User: The target is the ribonuclease P protein component from an unclassified member of the Parcubacteria group.

Target sequence: MPVKLGRISRQKDFDRIWRQGKTWRNKFFVLRLLMNDLPHVRLAVVVSNKISRKAVVRNRLRRQTKEILRQALSDSAKGCDLVFIGQPSLVGGDFLEIKEAVVDLLKKSDV

Starting minibinder: QKELRKELLKAARELRKKNKNTDEDVLDFFMYAFFEMVSSGADPDFPDFVRDLAREFGLSPKRAERLFQKFFRLLQQ

Structure prediction before any mutation:
């Protein structure tokens, strides 16, 4: 059953994640991660206009990444804030490549 | 990392000199700088660096705070 993901929405949360978090990276993403004291994972997926100037493309990449994460995270995942930042090669990635990249980072970060 | 920060500050100064400092221009540059810093490696000082960029654009404190809020909302899209 897919895990319900919270949303990182406050500026203070982003500031804390950036100051205190840890980072992993691969071809398609940079992951910034900070453990939280909540009973659930919170997520942000950043796809900047430098990856694509087309909003339709950016929104598709965000949705694909969020759905992959929803399916990949277990019900027992500890509460953490995850920020996935797309890298330039993301625009050329097909679904399976993007999925492998997300799973790779979850594995590297022990989430 | 120090060299990239210096280059980005210089770029902000150049945009200001050319009067390319509308809210949209500044937000586009904040996002560009964020992406460049992320691509080179996550920088734990990035929140402070965005404040430095705002100073290079000559933003008033009120305008800078408004644009910071909008920038962080854009990060959530």
């Amino acid at each position: 059953m897919p895990v319900k993901l919270g949303r990182i929405s406050r500026q203070k949360d982003f500031d804390r994640i950036w100051r205190q978090g840890k980072t992993w990276r691969n071809k398609f993403f940079v992951l910034r991660l900070l453990m939280n004291d909540l009973p659930h994972v919170r997520l942000a997926v950043v796809v900047s206009n430098k990856i694509s100037r087309k909003a339709v493309v950016r929104n598709r990449l965000r949705r694909q990444t969020k759905e992959i994460l929803r399916q990949a995270l277990s019900d027992s995942a500890k509460g953490c804030d995850l920020v996935f930042i797309g890298q330039p090669s993301l625009v050329g990635g097909d679904f399976l490549e993007i999925k492998e990249a997300v799973v790779d980072l979850l594995k590297k970060s022990d989430v | 990392q120090k060299e990239l920060r210096k280059e980005l500050l210089k770029a902000a100064r150049e945009l200001r000199k050319k009067n390319k400092n509308t809210d949209e221009d500044v937000l586009d540059f904040f996002m560009y700088a964020f992406f460049e810093m992320v691509s080179s490696g996550a920088d734990p000082d990035f929140p402070d660096f965005v404040r430095d960029l705002a100073r290079e654009f000559g933003l008033s404190p009120k305008r800078a705070e408004r644009l910071f809020q909008k920038f962080f909302r854009l990060l959530q899209q």

Advisor: All structures and outcomes here are computed predictions, so real binding may differ.

User: What does Y32E+D43Y+P47R+Q76D do to the binder?

Advisor: Binder Tyr32 rests on target Lys50, Asp43 hydrogen-bonds through its backbone to target Trp18, Pro47 lies against target Asp15, Trp18 and Arg19, and Gln76 meets target Ser9 and Phe14. Together, these replacements are predicted to impair binding. No reliable pose emerges and no single replacement can be blamed. The starting sequence remains the working design.

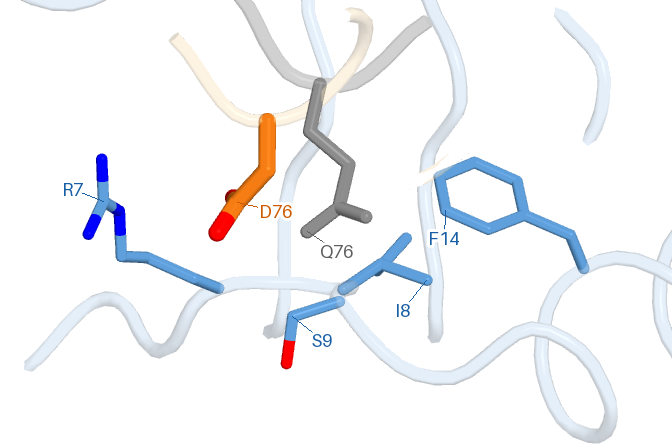
Q76D is shown with target Arg7, Ile8, Ser9 and Phe14, with the old side chain gray, the new one orange and target residues blue. Dashes in these pictures mark polar contacts in a single prediction; the discussion ignores those that don't recur across predictions.

User: And D43L alone?

Advisor: Asp43, in the binder's third helix, makes that backbone bond to target Trp18. With leucine, predicted affinity increases greatly, and this becomes the working design. Leu43 nestles against target Trp18 and Arg32, probably covering the aromatic ring and the arginine's hydrocarbon stem better than a short, charged side chain can.

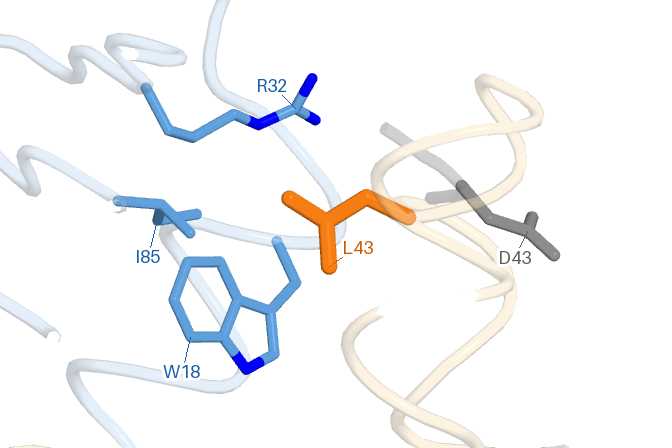
D43L is shown with target Trp18, Arg32 and Ile85.

User: What about adding K70R?

Advisor: Binder Lys70, in the fourth helix, has no lasting target contact. The modelled interface deteriorates sharply, so lysine stays. Arginine makes no lasting contact either, leaving the result unexplained.

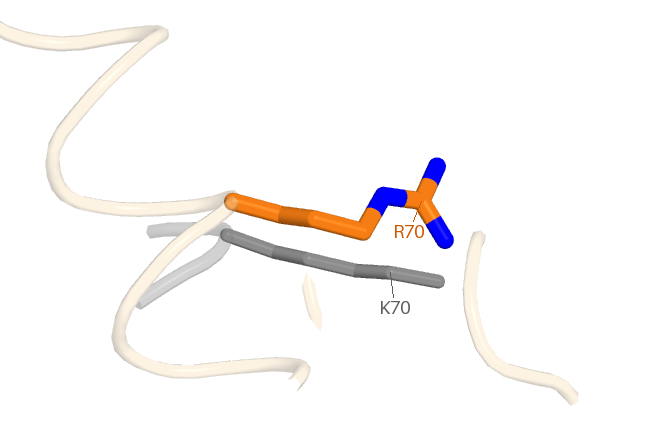
K70R is shown with no target residue nearby.

User: How does F34H+E36K+F72H+Q76P fare?

Advisor: Binder Phe34 sits against target Trp18 and Ile85, Glu36 pairs with target Lys50, Phe72 covers target Ser9, Arg10, Gln11 and Phe14, and Gln76 also touches that Phe14. This candidate is expected to reduce affinity greatly and is dropped. Its placement is uncertain. Lost hydrophobic packing, charge reversal and a helix-breaking proline could each contribute.

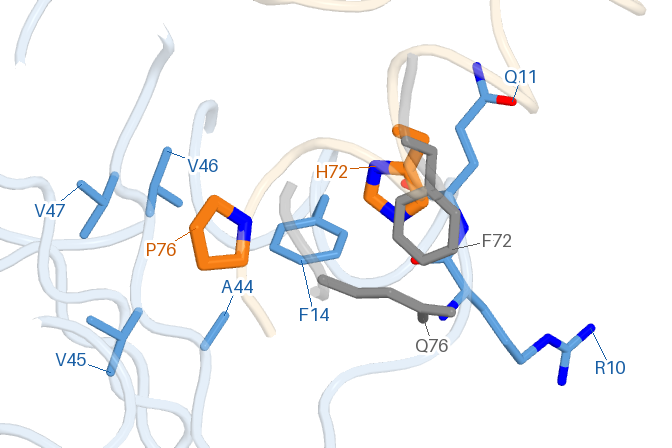
Q76P and F72H are overlaid on the earlier design's pose, near target Gln11, Phe14 and Val46.

User: What happens with F72W?

Advisor: Phe72, in the binder's fourth helix, lies across target Ser9 to Gln11 and Phe14. Predicted affinity decreases steeply, so the replacement is discarded. Tryptophan keeps target Gln11 and Phe14 and reaches Trp18, but binder Leu43 loses target Arg32 and binder Leu75 loses target Phe14. The larger ring may unsettle the surrounding fit.

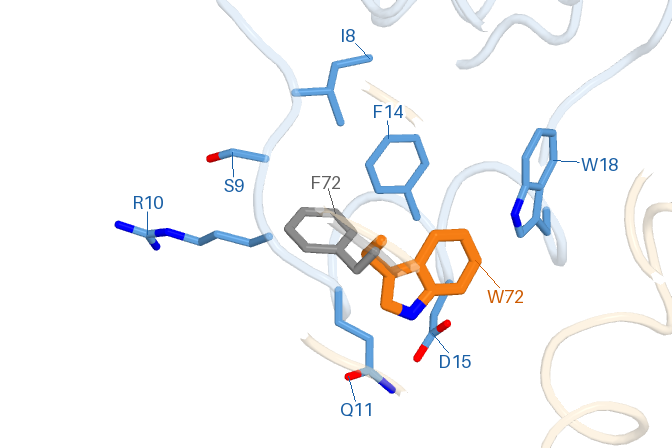
F72W appears with target residues including Gln11, Phe14 and Trp18.

User: And L43V?

Advisor: Binder Leu43 leans on target Trp18 and Arg32. Valine is predicted to impair binding severely, so leucine stays. There is no dependable pose, but valine may be too short to span those residues.

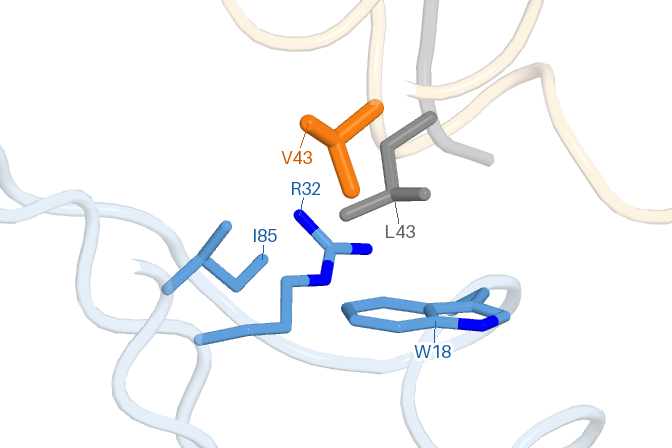
L43V appears beside target Trp18, Arg32 and Ile85.

User: What does F72Y do?

Advisor: Binder Phe72 again starts against target Ser9 to Gln11 and Phe14. The modelled interface improves, and F72Y joins D43L in the working design. Tyr72 contacts target Gln11, Phe14 and Trp18 and hydrogen-bonds to Asp15 and Trp18, while binder Arg51 gains a salt bridge to target Asp15. The hydroxyl likely reaches these polar partners without tryptophan's bulk.

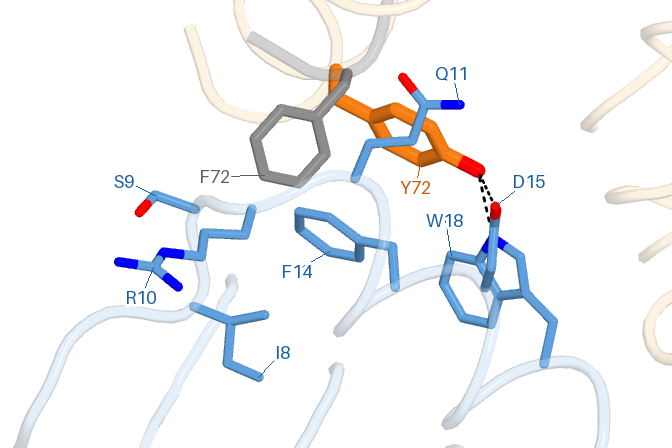
F72Y appears with target residues including Gln11, Phe14, Asp15 and Trp18.

User: What about A11E?

Advisor: Ala11, in the binder's first helix, makes no stable target contact. Predicted affinity is about the same, and alanine stays. Glutamate also finds no partner, which probably explains the indifference.

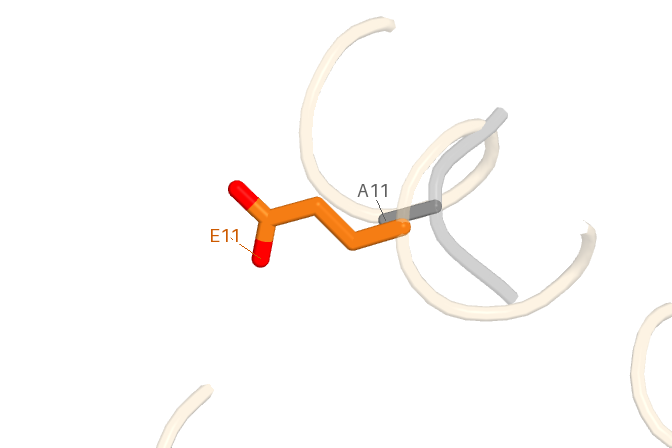
A11E is shown with no target residue close enough to draw.

User: How about F35Q+L43E+R51K+Q69R?

Advisor: Binder Phe35 covers target Val46, Ser48 and Ile85, and Leu43 meets target Trp18 and Arg32. Binder Arg51 pairs with target Asp15 near the like-charged Arg19, while Gln69 grazes target Gln11. The modelled interface deteriorates greatly, and the candidate is set aside. Gln35 bonds to target Ser48 and Glu43 to target Thr23 and Arg32, but Lys51 and Arg69 hold nothing steadily. Binder positions 43 and 72 both lose target Trp18, a plausible cause that cannot be traced to one replacement.

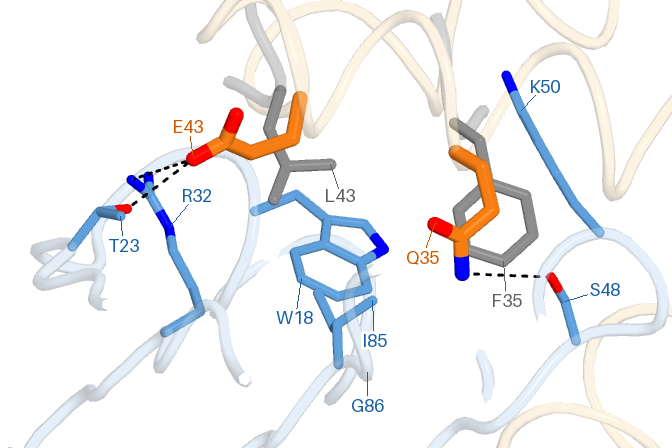
F35Q and L43E are shown with target residues including Trp18, Thr23, Arg32 and Ser48.

User: And F46I?

Advisor: Phe46, in the binder's third helix, only brushes target Trp18. Isoleucine is expected to reduce affinity substantially and is rejected. It does pack against Trp18, while binder Arg51 loses its bridge to target Asp15. These contacts do not clearly explain so large a drop.

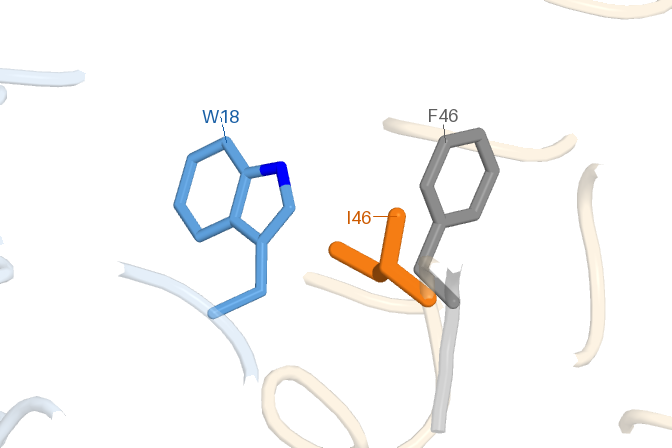
F46I is shown beside target Trp18.

User: What does F35Q do by itself?

Advisor: Phe35, in the binder's second helix, rests on target Val46, Ser48 and Ile85. Predicted affinity hardly moves, so phenylalanine stays. Glutamine touches target Lys50 and hydrogen-bonds to Ser48 and the Gly86 backbone, apparently trading hydrophobic packing for polar contacts of similar worth.

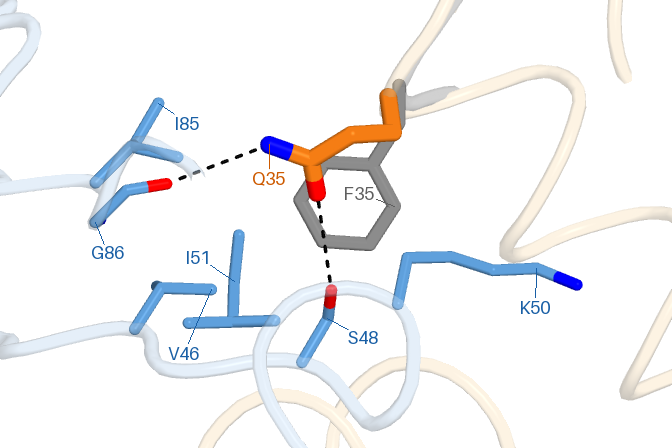
F35Q appears with target residues including Ser48, Lys50 and Gly86.

User: What happens with F34V?

Advisor: Phe34, in the binder's second helix, presses against target Trp18 and Ile85. Predicted affinity decreases sharply, so phenylalanine is retained. No trustworthy pose emerges, but valine is probably too small to cover this hydrophobic patch.

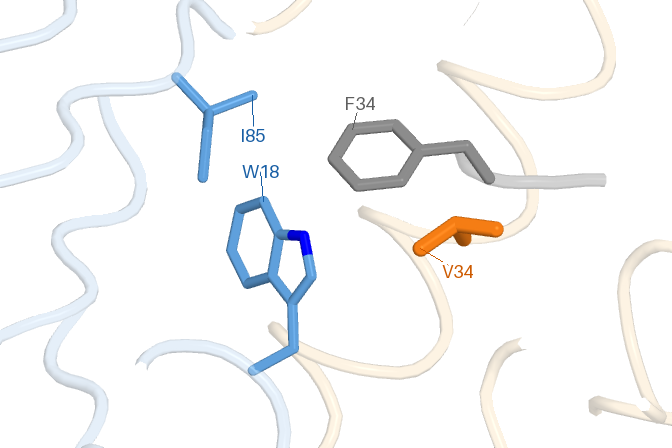
F34V is shown with target Trp18 and Ile85.

User: And L43I?

Advisor: Binder Leu43 spans target Trp18 and Arg32. The modelled interface is essentially unchanged, and leucine is kept. Isoleucine preserves both contacts, suggesting that valine's difficulty at this position is size more than branching.

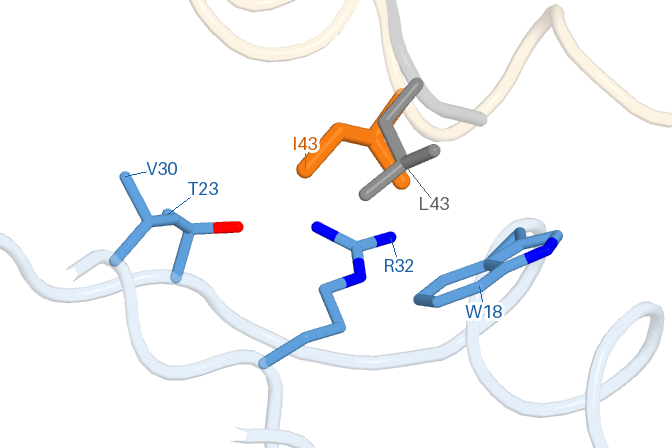
L43I appears with target Trp18, Thr23, Val30 and Arg32.

User: What comes of L9K+L43E+P44G+Q69K?

Advisor: Binder Leu9 has no regular target partner, Leu43 lies on target Trp18 and Arg32, Pro44 skims those two and Arg19, and Gln69 grazes target Gln11. Predicted affinity holds about level, and nothing is carried forward. Glu43 keeps leucine's contacts, hydrogen-bonds to target Thr23 and forms salt bridges with target Arg25 and Arg32. The other replacements remain peripheral. Glutamate seems tolerable here, perhaps because its stem still reaches Trp18.

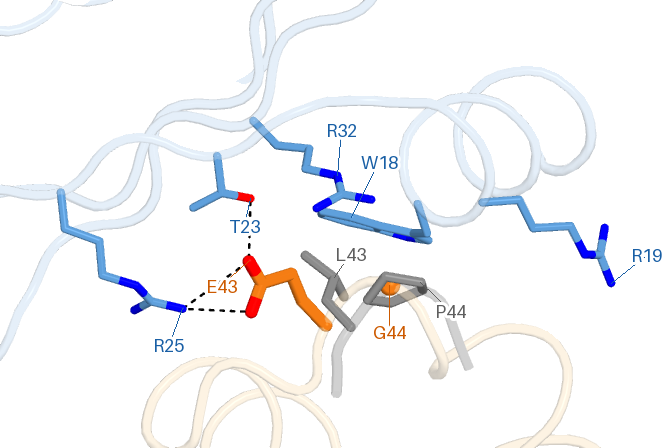
L43E and P44G are shown with target Trp18, Arg19, Thr23, Arg25 and Arg32.

User: What about S39D?

Advisor: Ser39, in the binder's second helix, lightly touches target Arg25. No appreciable change in affinity is expected, so serine stays. Aspartate only skirts target Arg25 and Gln87, apparently without forming a salt bridge.

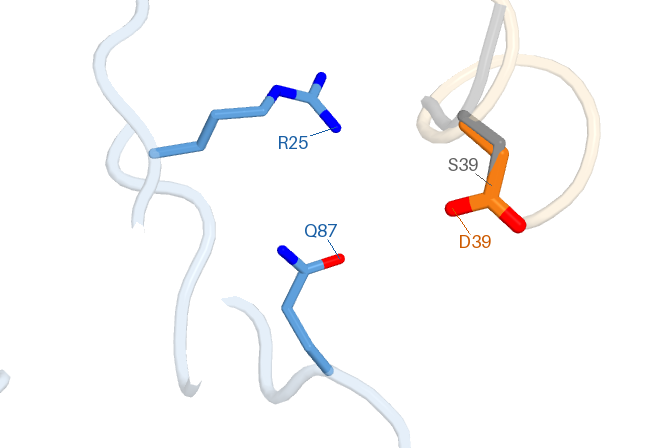
S39D is shown with target Arg25 and Gln87.

User: And E65A?

Advisor: Glu65, in the binder's fourth helix, just reaches target Gln11. The modelled interface is about as good, and glutamate remains. Alanine gives up that faint contact, which probably contributes little.

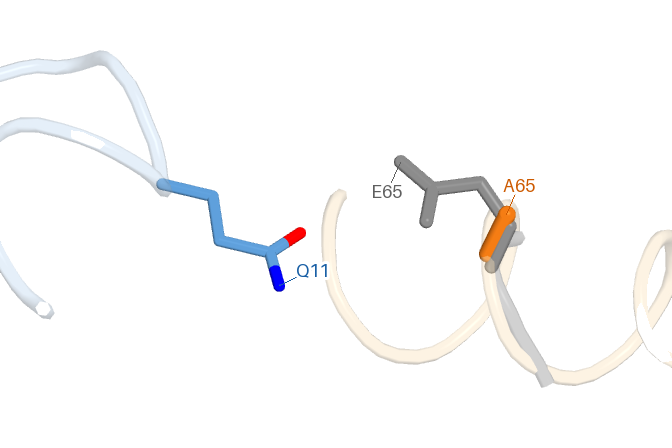
E65A is shown near target Gln11.

User: What does Q77A do?

Advisor: The binder's terminal Gln77 hydrogen-bonds through its backbone to target Arg62. Predicted affinity stays similar, leaving the working design as it is. Alanine keeps the bond, which needs no particular side chain. Binder Arg51 loses both its bridge to target Asp15 and its closeness to target Arg19, changes that may offset each other.

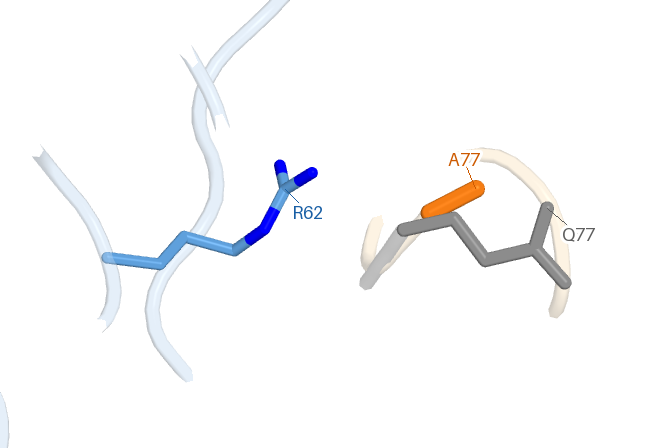
Q77A appears beside target Arg62.

User: How does P44Y fare?

Advisor: Pro44, in the binder's third helix, skims target Trp18, Arg19 and Arg32. Tyrosine is predicted to leave binding much the same and is not adopted. Its ring only brushes the same residues, apparently finding no pocket, and binder Leu43 loses target Arg32.

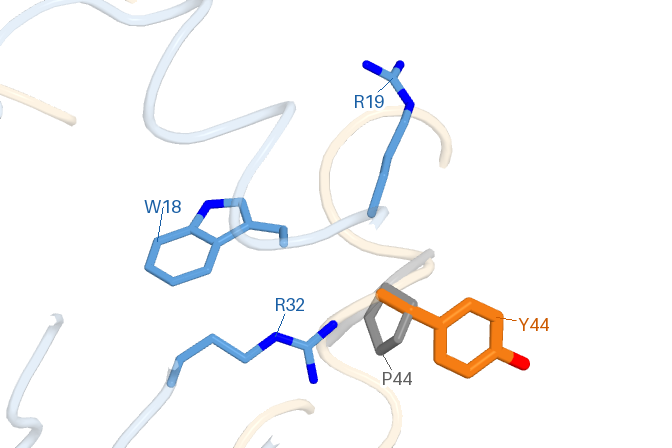
P44Y appears with target Trp18, Arg19 and Arg32.

User: What about M31Q+Y32S+F35Q+Q76T?

Advisor: Binder Met31 has no persistent target contact, Tyr32 grazes target Lys50, and Phe35 covers target Val46, Ser48 and Ile85. Binder Gln76 bonds to the target's Ile8 backbone and touches its Phe14 and Ala44. This candidate is expected to enhance affinity and becomes the working design.

New hydrogen bonds link Gln31 to the target's Asn49 backbone, Ser32 to target Lys50, and Gln35 to target Ser48 and the Gly86 backbone. Binder Asp28 now bonds to target Asn49 and forms salt bridges with Lys50 and Arg53, while Thr76 makes only glancing contacts. The polar network on this target loop is the likely reason, though no single replacement can take the credit.

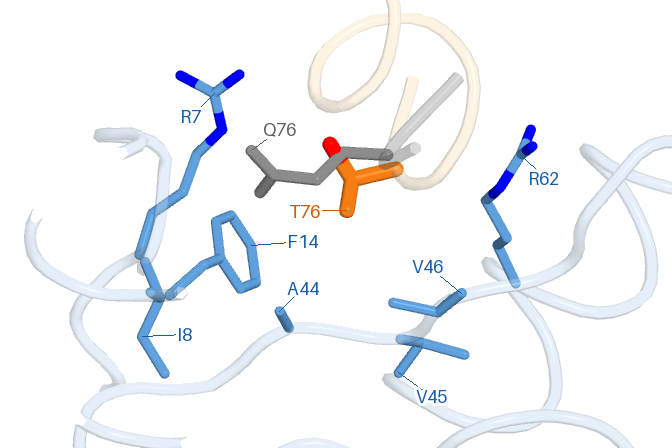
Q76T is shown with target residues including Phe14, Ala44, Val46 and Arg62.

User: Which design is best overall?

Advisor: It carries M31Q+Y32S+F35Q+D43L+F72Y+Q76T, and its predicted affinity is far higher than the starting design's.

Final sequence: QKELRKELLKAARELRKKNKNTDEDVLDFFQSAFQEMVSSGALPDFPDFVRDLAREFGLSPKRAERLFQKFYRLLTQ

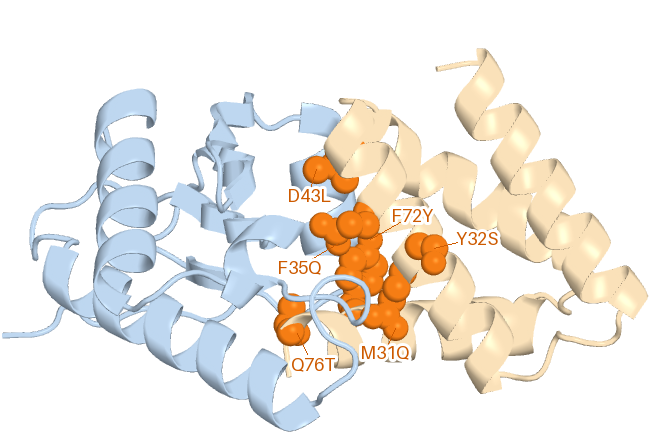
The final complex is shown with the target pale blue, the binder pale orange and side chains that differ from the start as orange spheres.

User: What does this target want from a binder?

Advisor: The predictions favor a hydrophobic core around target Trp18 and Ile85, supplied by binder Phe34, Val38, Phe46, Pro47 and leucine or isoleucine at 43. At binder position 72 they prefer tyrosine, which combines ring packing with hydrogen bonds to target Asp15 and Trp18. Facing the target loop from Ser48 to Arg53, they favor acidic Asp28 together with polar Gln31, Ser32 and Gln35.

In the binder, they disfavor valine at 34, short side chains at 43, isoleucine at 46, tryptophan at 72 and, for unclear reasons, arginine at 70.